# Antibody Fv variants against the CapF C-terminal domain-containing protein

Target sequence: MRGNKPMKSVVEWISPKQDERGSVWEPLSAERLQDQRNVHIVMTEPGKIRGNHFHREGVETIAVYGPALVRIREGESIADIVIPDGRVLRLIIPPGVSHAIKNTGVRPNLLVAFNTTRHDPQVPDTVRDILLRD

Starting Fv: VH: QVQLVQSGAEVKKPGASVKVSCKASGYNFTAYLINWMRQAPGQGLEWMGWIDPKNGKTTYADKFQGRVTFTLDTSISTAYMELSRLRSDDTAVYYCARLPGKRGVIITNRKIWGQGTLVTVSS VL: DVVMTQSPLSLPVTLGQPASISCRSSQSLLSKRQPPYLHWYLQKPGQSPQLLIYLVSIRLSGVPDRFSGSGSGTDFTLKISRVEAEDVGVYYCMQTQHEPYTFGQGTKLEIK

The predicted pose of the binder on its target:
């Protein structure tokens, strides 16, 4: 009964709380933390790109503070998600959805990534699919 | 597939009004601004303003302030542009579009503009 | 208002040769934290404008890699490394950094 089609990506926008010291935002709600098996914090230099792959089994949730560009491929469809300065994208990426994330700002940025699967270096979960090039 | 489909061509007399529709499909209508542009025959492009489908807020370019009104019908994912007190120099193709802007945007193809609506104003 | 000035306005090009279009803004589009909101469109004969490049240099998926954009501040350039027959049309730069949003006058590219 369950189809073989990948689930669709979910786009959510977070409004950081801001003051003169900077901003605060939560990458996941408490309800979703229970499903996560690992977390990464990724620093990316201006103009540089992360991802360019899809996961075979895991669901990945990324939280990206703009400015940034996310490109995703769902089947034959390609979409660009443009993240302006001061906004946070939370993107839930199901298995089989290729994704790439470019820092379009002028400073290093942070991306927080959660995965529902454990890392297993003997059975890689990623497959290369180039969506963005330097 | 994301599309913006506009209503058909209109012929109007000076002093009348015109209302152009722009029906969106293939995305969350309330998530992104709808911008309106026009292009007089043989001329360049001119921005008229935008409407935010989330809350109905509008911005109009000063040139059109007082003559143009942007409205929505979210139940059918449609935006409208109404231009009143038409003059012969309002003859143009009118476009709706999603534009890359400071509000963020999802871009799914190169054709993020409607097909255009020719409005001819002649006595 | 930010005035966008393109040059040239008419650009006859031999097939296979490079082409370059300049766009200058009357005010700087520099920002401390984000790229300029400067975009390039192609309007082919009888069609609505199509986005080619946005945020100065980001090529939309499906746009051939012979198209590239560059620039900063007030000076921006669109380049086509080898012009093909399908590239005919009018090229516009557009800024969405400051309201009102404004377009360049257009550059008509044609094969000579």
């Amino acid at each position: 009964m369950r189809g073989n089609k990948p689930m669709k990506s979910v786009v959510e926008w977070i409004s950081p709380k801001q003051d003169e010291r900077g901003s605060v935002w939560e990458p996941l709600s408490a309800e979703r933390l229970q499903d996560q098996r690992n977390v990464h914090i990724v620093m990316t230099e201006p103009g540089k790109i992360r991802g360019n792959h899809f996961h075979r089994e895991g669901v990945e949730t990324i939280a990206v503070y703009g400015p940034a560009l996310v490109r995703i491929r769902e089947g034959e469809s390609i979409a660009d998600i443009v993240i302006p300065d001061g906004r946070v994208l939370r993107l839930i990426i199901p298995p089989g959805v290729s994704h790439a994330i470019k820092n379009t700002g002028v400073r290093p940025n942070l991306l927080v990534a959660f995965n529902t699967t454990r890392h297993d270096p003997q059975v890689p979960d990623t497959v290369r699919d180039i969506l963005l090039r330097d | 597939q994301v599309q913006l489909v506009q209503s058909g061509a209109e012929v109007k007399k000076p002093g009348a009004s015109v209302k152009v529709s722009c029906k969106a499909s293939g995305y969350n209508f309330t998530a992104y601004l709808i911008n309106w542009m026009r292009q007089a025959p043989g001329q360049g492009l001119e921005w008229m303003g935008w409407i935010d489908p989330k809350n109905g807020k509008t911005t109009y370019a000063d040139k059109f302030q007082g003559r143009v009104t942007f409205t929505l019908d979210t139940s059918i994912s449609t935006a409208y542009m109404e231009l009143s007190r038409l003059r012969s120099d309002d003859t143009a193709v009118y476009y709706c579009a999603r534009l890359p802007g400071k509000r963020g945007v999802i871009i799914t193809n190169r054709k993020i503009w409607g097909q255009g609506t020719l409005v001819t104003v002649s006595s | 208002d930010v005035v966008m000035t393109q040059s040239p306005l008419s650009l006859p090009v031999t097939l296979g040769q490079p082409a370059s279009i300049s766009c200058r803004s009357s005010q700087s589009l520099l920002s401390k934290r984000q790229p300029p909101y400067l975009h390039w469109y192609l309007q082919k004969p009888g069609q609505s404008p199509q986005l080619l490049i946005y945020l100065v240099s980001i090529r939309l998926s499906g746009v051939p890699d012979r198209f590239s954009g560059s620039g900063s501040g007030t000076d921006f350039t669109l380049k086509i490394s080898r012009v093909e027959a399908e590239d005919v049309g009018v090229y516009y730069c557009m800024q969405t950094q400051h309201e009102p949003y404004t377009f360049g006058q257009g550059t008509k590219l044609e094969i000579k």

The target was a bacterial protein annotated as containing the C-terminal domain of capsular polysaccharide assembling protein CapF. The site centred on the target strand from Ile78 to Val82, with which CDR-H3 paired through backbone hydrogen bonds. CDR-L2 and an adjacent framework tyrosine covered target Leu69, Arg71 and part of that strand, while CDR-L1 met the target loops bearing Pro67, Asp85, Thr104 and Arg107.

All structures and outcomes here are computed predictions, and none has been checked by experiment. H: and L: mark the binder's heavy and light chains, and unprefixed residues belong to the target. Numbering is sequential along each chain and follows no antibody scheme. The parent sequence is the best design at the start of each round.

## 1. H:Val105 to Ile

The replacement H:Val105 to Ile scored about level with the parent sequence and was not kept. Both residues rested against Val82 and formed a backbone-to-backbone hydrogen bond with it. The two side chains are β-branched and suit an extended strand, which probably made them interchangeable.

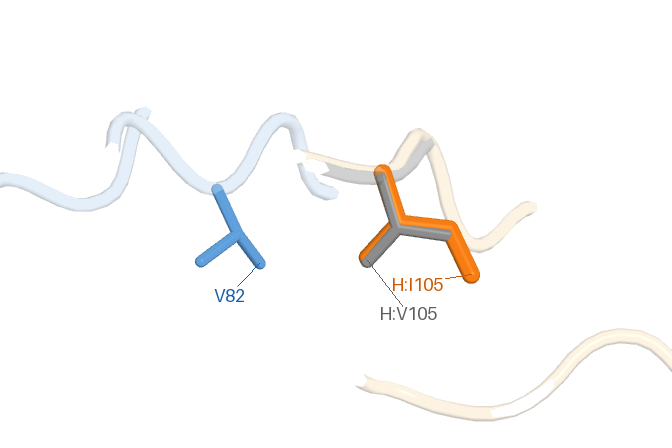
H:Val105 to Ile beside target Val82, with the old side chain in gray, the new one in orange and the target in blue. These views use one predicted model apiece and draw its polar contacts as dashes; some don't hold up in repeat predictions, and the text doesn't count them.

## 2. H:Ile106 to Asn

H:Ile106 to Asn scored far below the parent sequence and was dropped. The isoleucine had packed against Val11 and Ile81, whereas the variant could not be placed reliably on the target. A polar amide likely made a poor partner for these aliphatic side chains, which offer no hydrogen bonds in exchange for lost water.

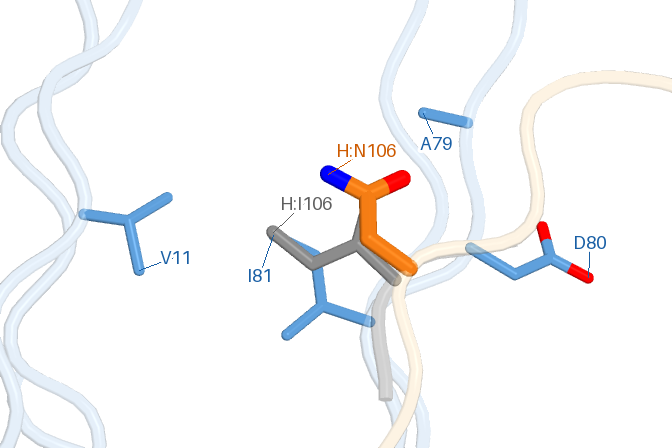
H:Ile106 to Asn, with target Val11, Ala79, Asp80 and Ile81.

## 3. L:Pro35 to Leu

With L:Pro35 to Leu, the design scored on a par with the parent sequence, so proline stayed. Leucine preserved this CDR-L1 position's packing against Thr104 and added a backbone hydrogen bond to it, as its free amide NH would allow. L:Arg33 also gained a backbone hydrogen bond with Val106. The contacts did not explain why these additions brought no benefit.

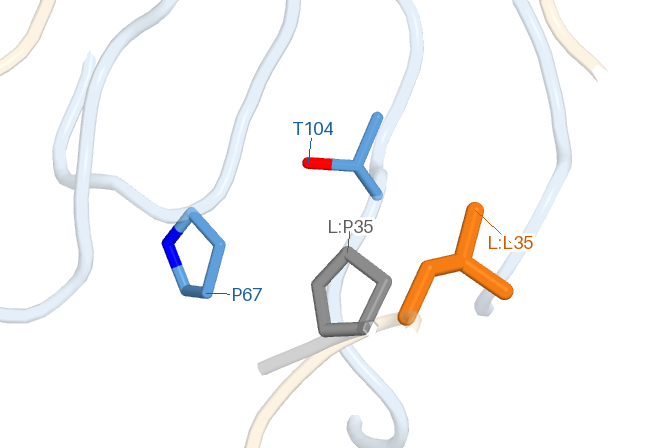
L:Pro35 to Leu near target Pro67 and Thr104.

## 4. H:Ile106 to Arg

The variant carrying H:Ile106 to Arg scored below the parent sequence and was set aside. No dependable binding geometry emerged to compare with isoleucine's fit against Val11 and Ile81. Together with round 2, this suggested that the patch prefers a hydrophobic side chain to a polar or charged one.

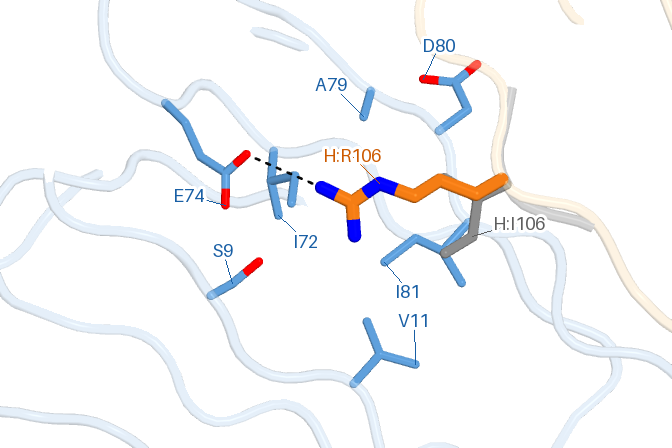
H:Ile106 to Arg among target residues including Val11, Ile72, Glu74 and Ile81.

## 5. H:Thr108 to Met

H:Thr108 to Met scored much like the parent sequence, which remained in place. Methionine lay against Ala79 just as threonine had, and its longer, more hydrophobic side chain found no additional partner.

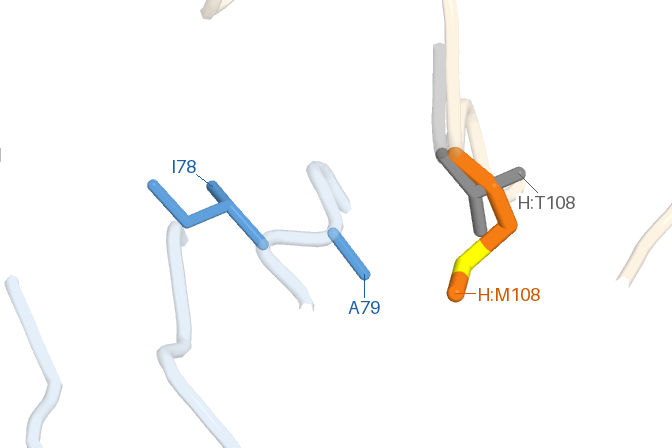
H:Thr108 to Met beside target Ile78 and Ala79.

## 6. L:Arg33 to His

Changing L:Arg33 to His left the design scoring about even with the parent sequence, and arginine was retained. In CDR-L1, arginine had packed against Asp85 and formed a salt bridge with it, but also sat near the positive charge of Arg107. Histidine contacted both residues without the salt bridge. Losing an attraction and a repulsion together may have balanced out in this background.

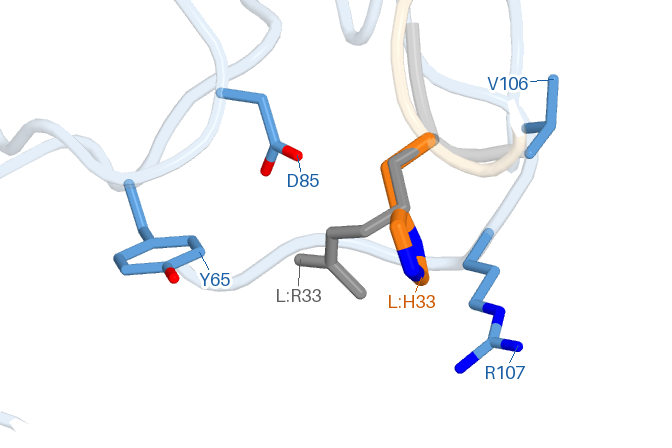
L:Arg33 to His, with target Tyr65, Asp85, Val106 and Arg107.

## 7. H:Thr108 to Ser

H:Thr108 to Ser scored neither clearly above nor clearly below the parent sequence and was not adopted. Lacking threonine's methyl group, serine gave up the packing against Ala79 and only grazed it and Ile78. Since both a larger and a smaller residue were tolerated, this side-chain contact probably contributed little.

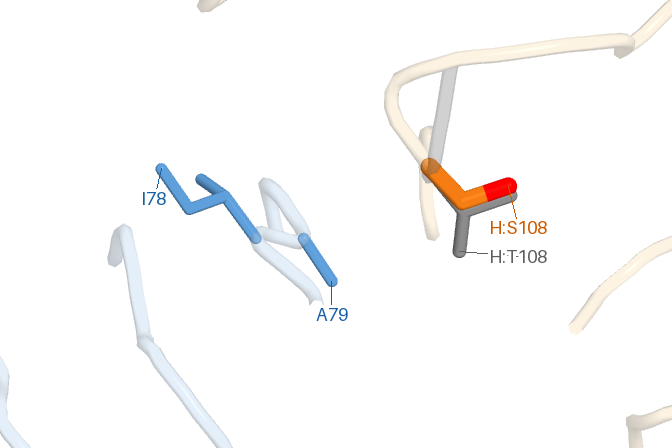
H:Thr108 to Ser next to target Ile78 and Ala79.

## 8. L:Arg33 to Gln

The replacement L:Arg33 to Gln scored roughly the same as the parent sequence, so arginine stayed. Neutral glutamine still leaned on Asp85, but had neither the salt bridge nor the like-charge encounter with Arg107. This fitted the balance inferred in round 6.

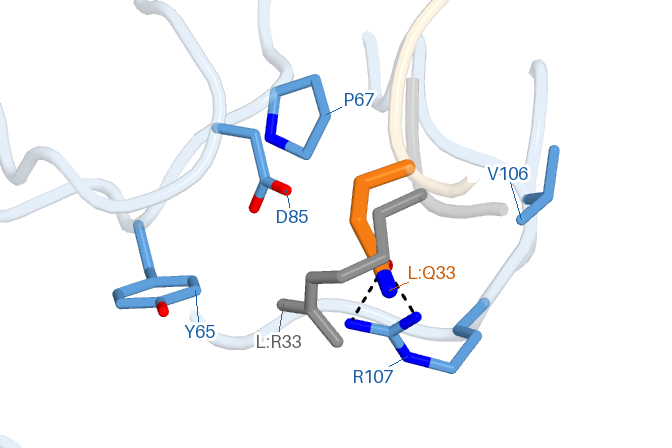
L:Arg33 to Gln, with target Tyr65, Pro67, Asp85, Val106 and Arg107.

## 9. H:Gly104 to Pro

H:Gly104 to Pro scored far above the parent sequence and was carried forward. Glycine had only brushed Val82 and Pro84, while the proline ring packed against Trp13, Pro84 and Arg87. The gain plausibly came from covering surface that glycine, with no side chain, left open. Proline may also have stiffened CDR-H3 just ahead of the segment that paired with the target strand.

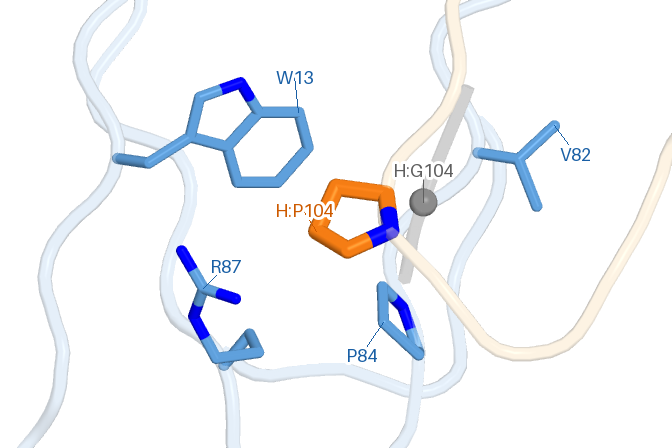
H:Gly104 to Pro among target Trp13, Val82, Pro84 and Arg87.

## 10. L:Arg33 to His

Made again with H:Pro104 present, L:Arg33 to His scored below the parent sequence and was discarded. Histidine lost the Asp85 salt bridge and the like-charge pairing with Arg107. It packed against both residues, hydrogen-bonded to Arg107 and made a backbone hydrogen bond with Val106. These contacts did not account for the decline, but the contrast with round 6 suggested that a replacement's effect can depend on the rest of the design.

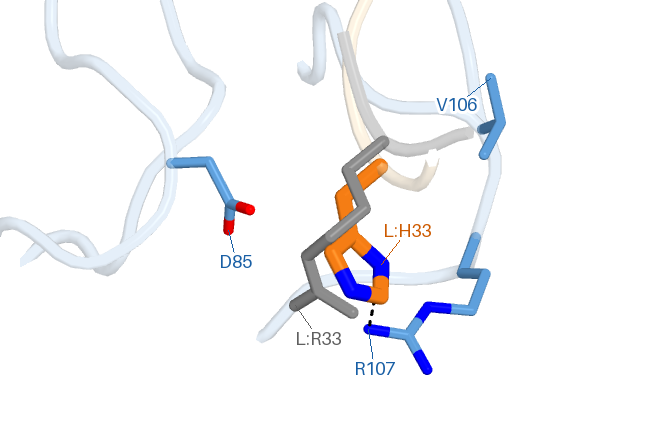
L:Arg33 to His beside target Asp85, Val106 and Arg107.

## 11. L:Ile58 to Leu

With L:Ile58 to Leu, the design scored below the parent sequence, and isoleucine was kept. This CDR-L2 side chain had rested on Leu69, whereas leucine met Lys102 and Thr104 instead. The two residues are equal in size, so the position of the branch probably mattered for keeping the hydrophobic contact with Leu69.

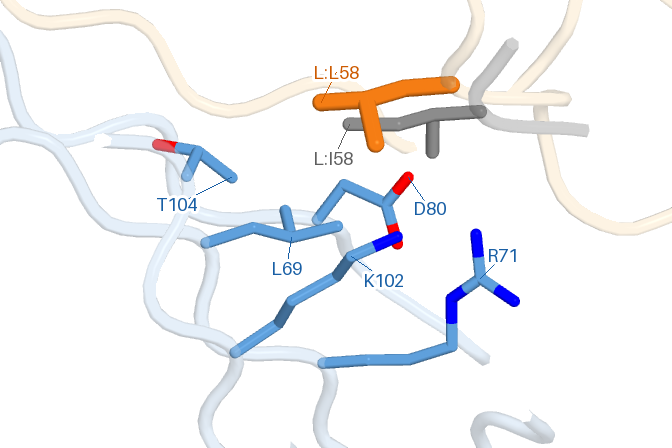
L:Ile58 to Leu, with target Leu69, Arg71, Asp80, Lys102 and Thr104.

## 12. L:Gln34 to Ser

The variant with L:Gln34 to Ser scored above the parent sequence and took its place. Glutamine had packed against Pro67, while serine made only glancing contact with Pro67, Asp85 and Val106. No new interaction explained the improvement, although a smaller side chain may have let CDR-L1 settle more easily against the target loops.

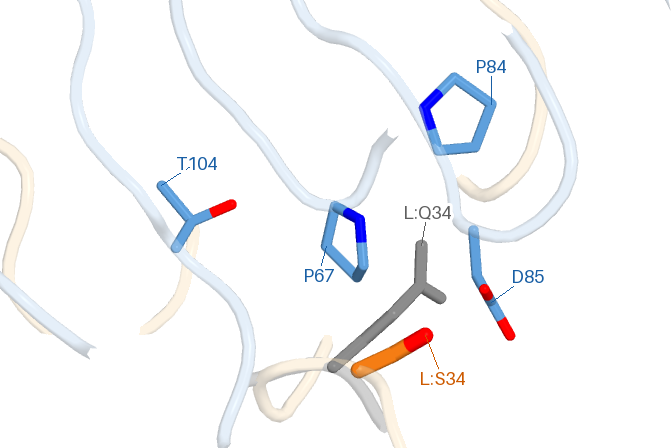
L:Gln34 to Ser near target Pro67, Pro84, Asp85 and Thr104.

## 13. L:Tyr54 to Arg

L:Tyr54 to Arg scored far below the parent sequence and went no further. This framework tyrosine had hydrogen-bonded to Asp80 and packed against Asp80 and Val82. With arginine, the arrangement of the complex was uncertain. Although arginine can pair with aspartate, it apparently could not stand in for a rigid aromatic ring bearing a hydroxyl.

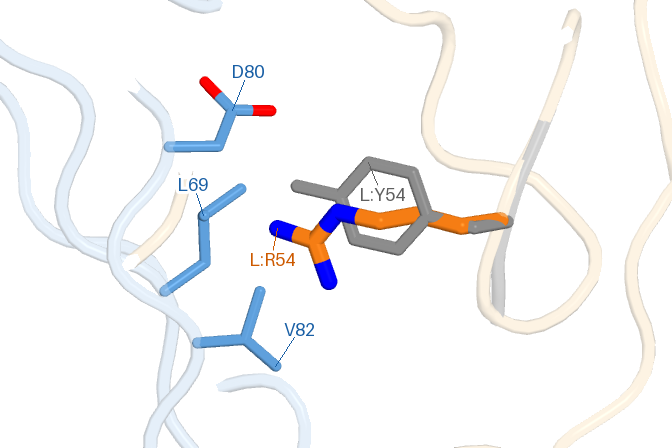
L:Tyr54 to Arg, overlaid on the pose of the parent sequence, with target Leu69, Asp80 and Val82.

## 14. H:Pro100 to Ile

The replacement H:Pro100 to Ile scored above the parent sequence and was retained. Proline, near the base of CDR-H3, had made no lasting contact with the target, and isoleucine only just reached Val82. So light a contact hardly explained the gain, which may have come from a change in the loop's backbone freedom or internal packing.

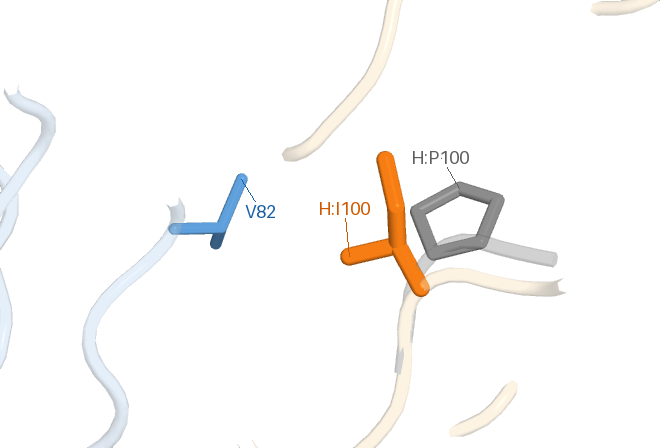
H:Pro100 to Ile, shown with target Val82.

## 15. H:Arg103 to Val

H:Arg103 to Val scored about level with the parent sequence and was not carried forward. In the starting design this position had made a backbone hydrogen bond to Arg87, but by this round the arginine merely skimmed Pro84. Valine was similarly peripheral, grazing Val82 and Pro84, which may be why losing the charge mattered little.

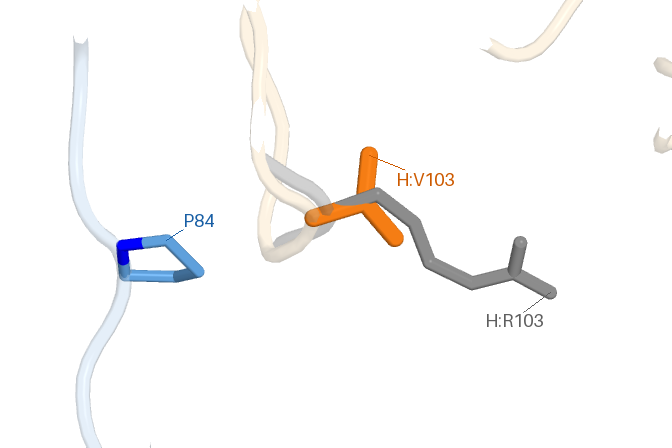
H:Arg103 to Val near target Pro84.

## 16. L:Ser61 to His

Changing L:Ser61 to His gave a design that scored much the same as the parent sequence, so serine stayed. Either residue lay against Ile78. Elsewhere, H:Tyr32 gained a hydrogen bond to Trp13 and L:Lys32 a backbone hydrogen bond to Arg107. As in round 3, extra modelled hydrogen bonds did not amount to a better design.

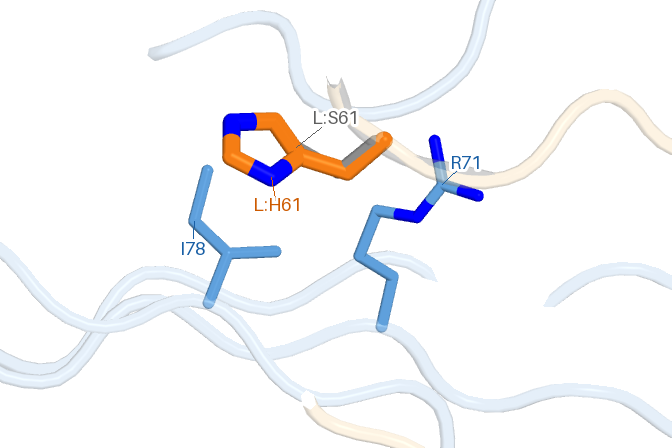
L:Ser61 to His beside target Arg71 and Ile78.

## The resulting design

The best design combined H:Gly104 to Pro, L:Gln34 to Ser and H:Pro100 to Ile. It scored far above the starting Fv, and its interface was predicted with confidence.

Final Fv: VH: QVQLVQSGAEVKKPGASVKVSCKASGYNFTAYLINWMRQAPGQGLEWMGWIDPKNGKTTYADKFQGRVTFTLDTSISTAYMELSRLRSDDTAVYYCARLIGKRPVIITNRKIWGQGTLVTVSS VL: DVVMTQSPLSLPVTLGQPASISCRSSQSLLSKRSPPYLHWYLQKPGQSPQLLIYLVSIRLSGVPDRFSGSGSGTDFTLKISRVEAEDVGVYYCMQTQHEPYTFGQGTKLEIK

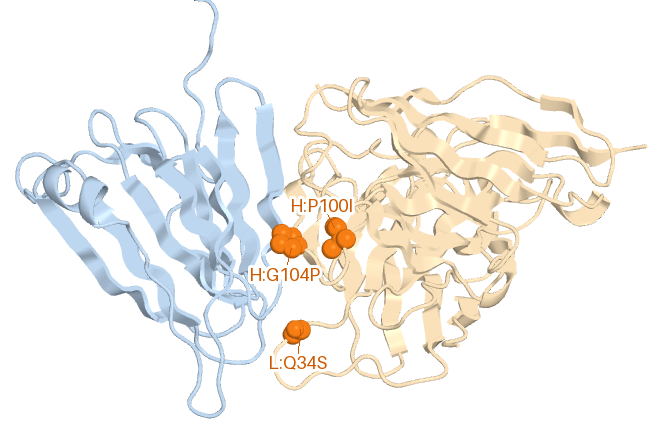
The whole final complex, with the target in pale blue, the binder in pale orange and the side chains that differ from the start as orange spheres.

## What this target wants from a binder

The predictions favored a CDR-H3 lying along the target strand, with the backbones of H:Val105 and H:Ile107 bonded to Val82 and Asp80. Nonpolar side chains supported that pairing: proline at H:104 against Trp13, Pro84 and Arg87, and isoleucine at H:106 against Val11 and Ile81. On the light chain, they favored tyrosine at L:54 for its packing and its hydrogen bond to Asp80, and β-branched isoleucine at L:58 against Leu69. Serine at L:34 and isoleucine at H:100 were also preferred, perhaps through effects on loop shape.

The replacements tried at H:103, H:105, H:108, L:35 and L:61 made little difference. L:33 accepted histidine or glutamine in the starting design, but arginine was preferred to histidine once H:Pro104 was present. The predictions argued against leucine at L:58 and arginine at H:106, and most strongly against asparagine at H:106, arginine at L:54 and leaving glycine at H:104.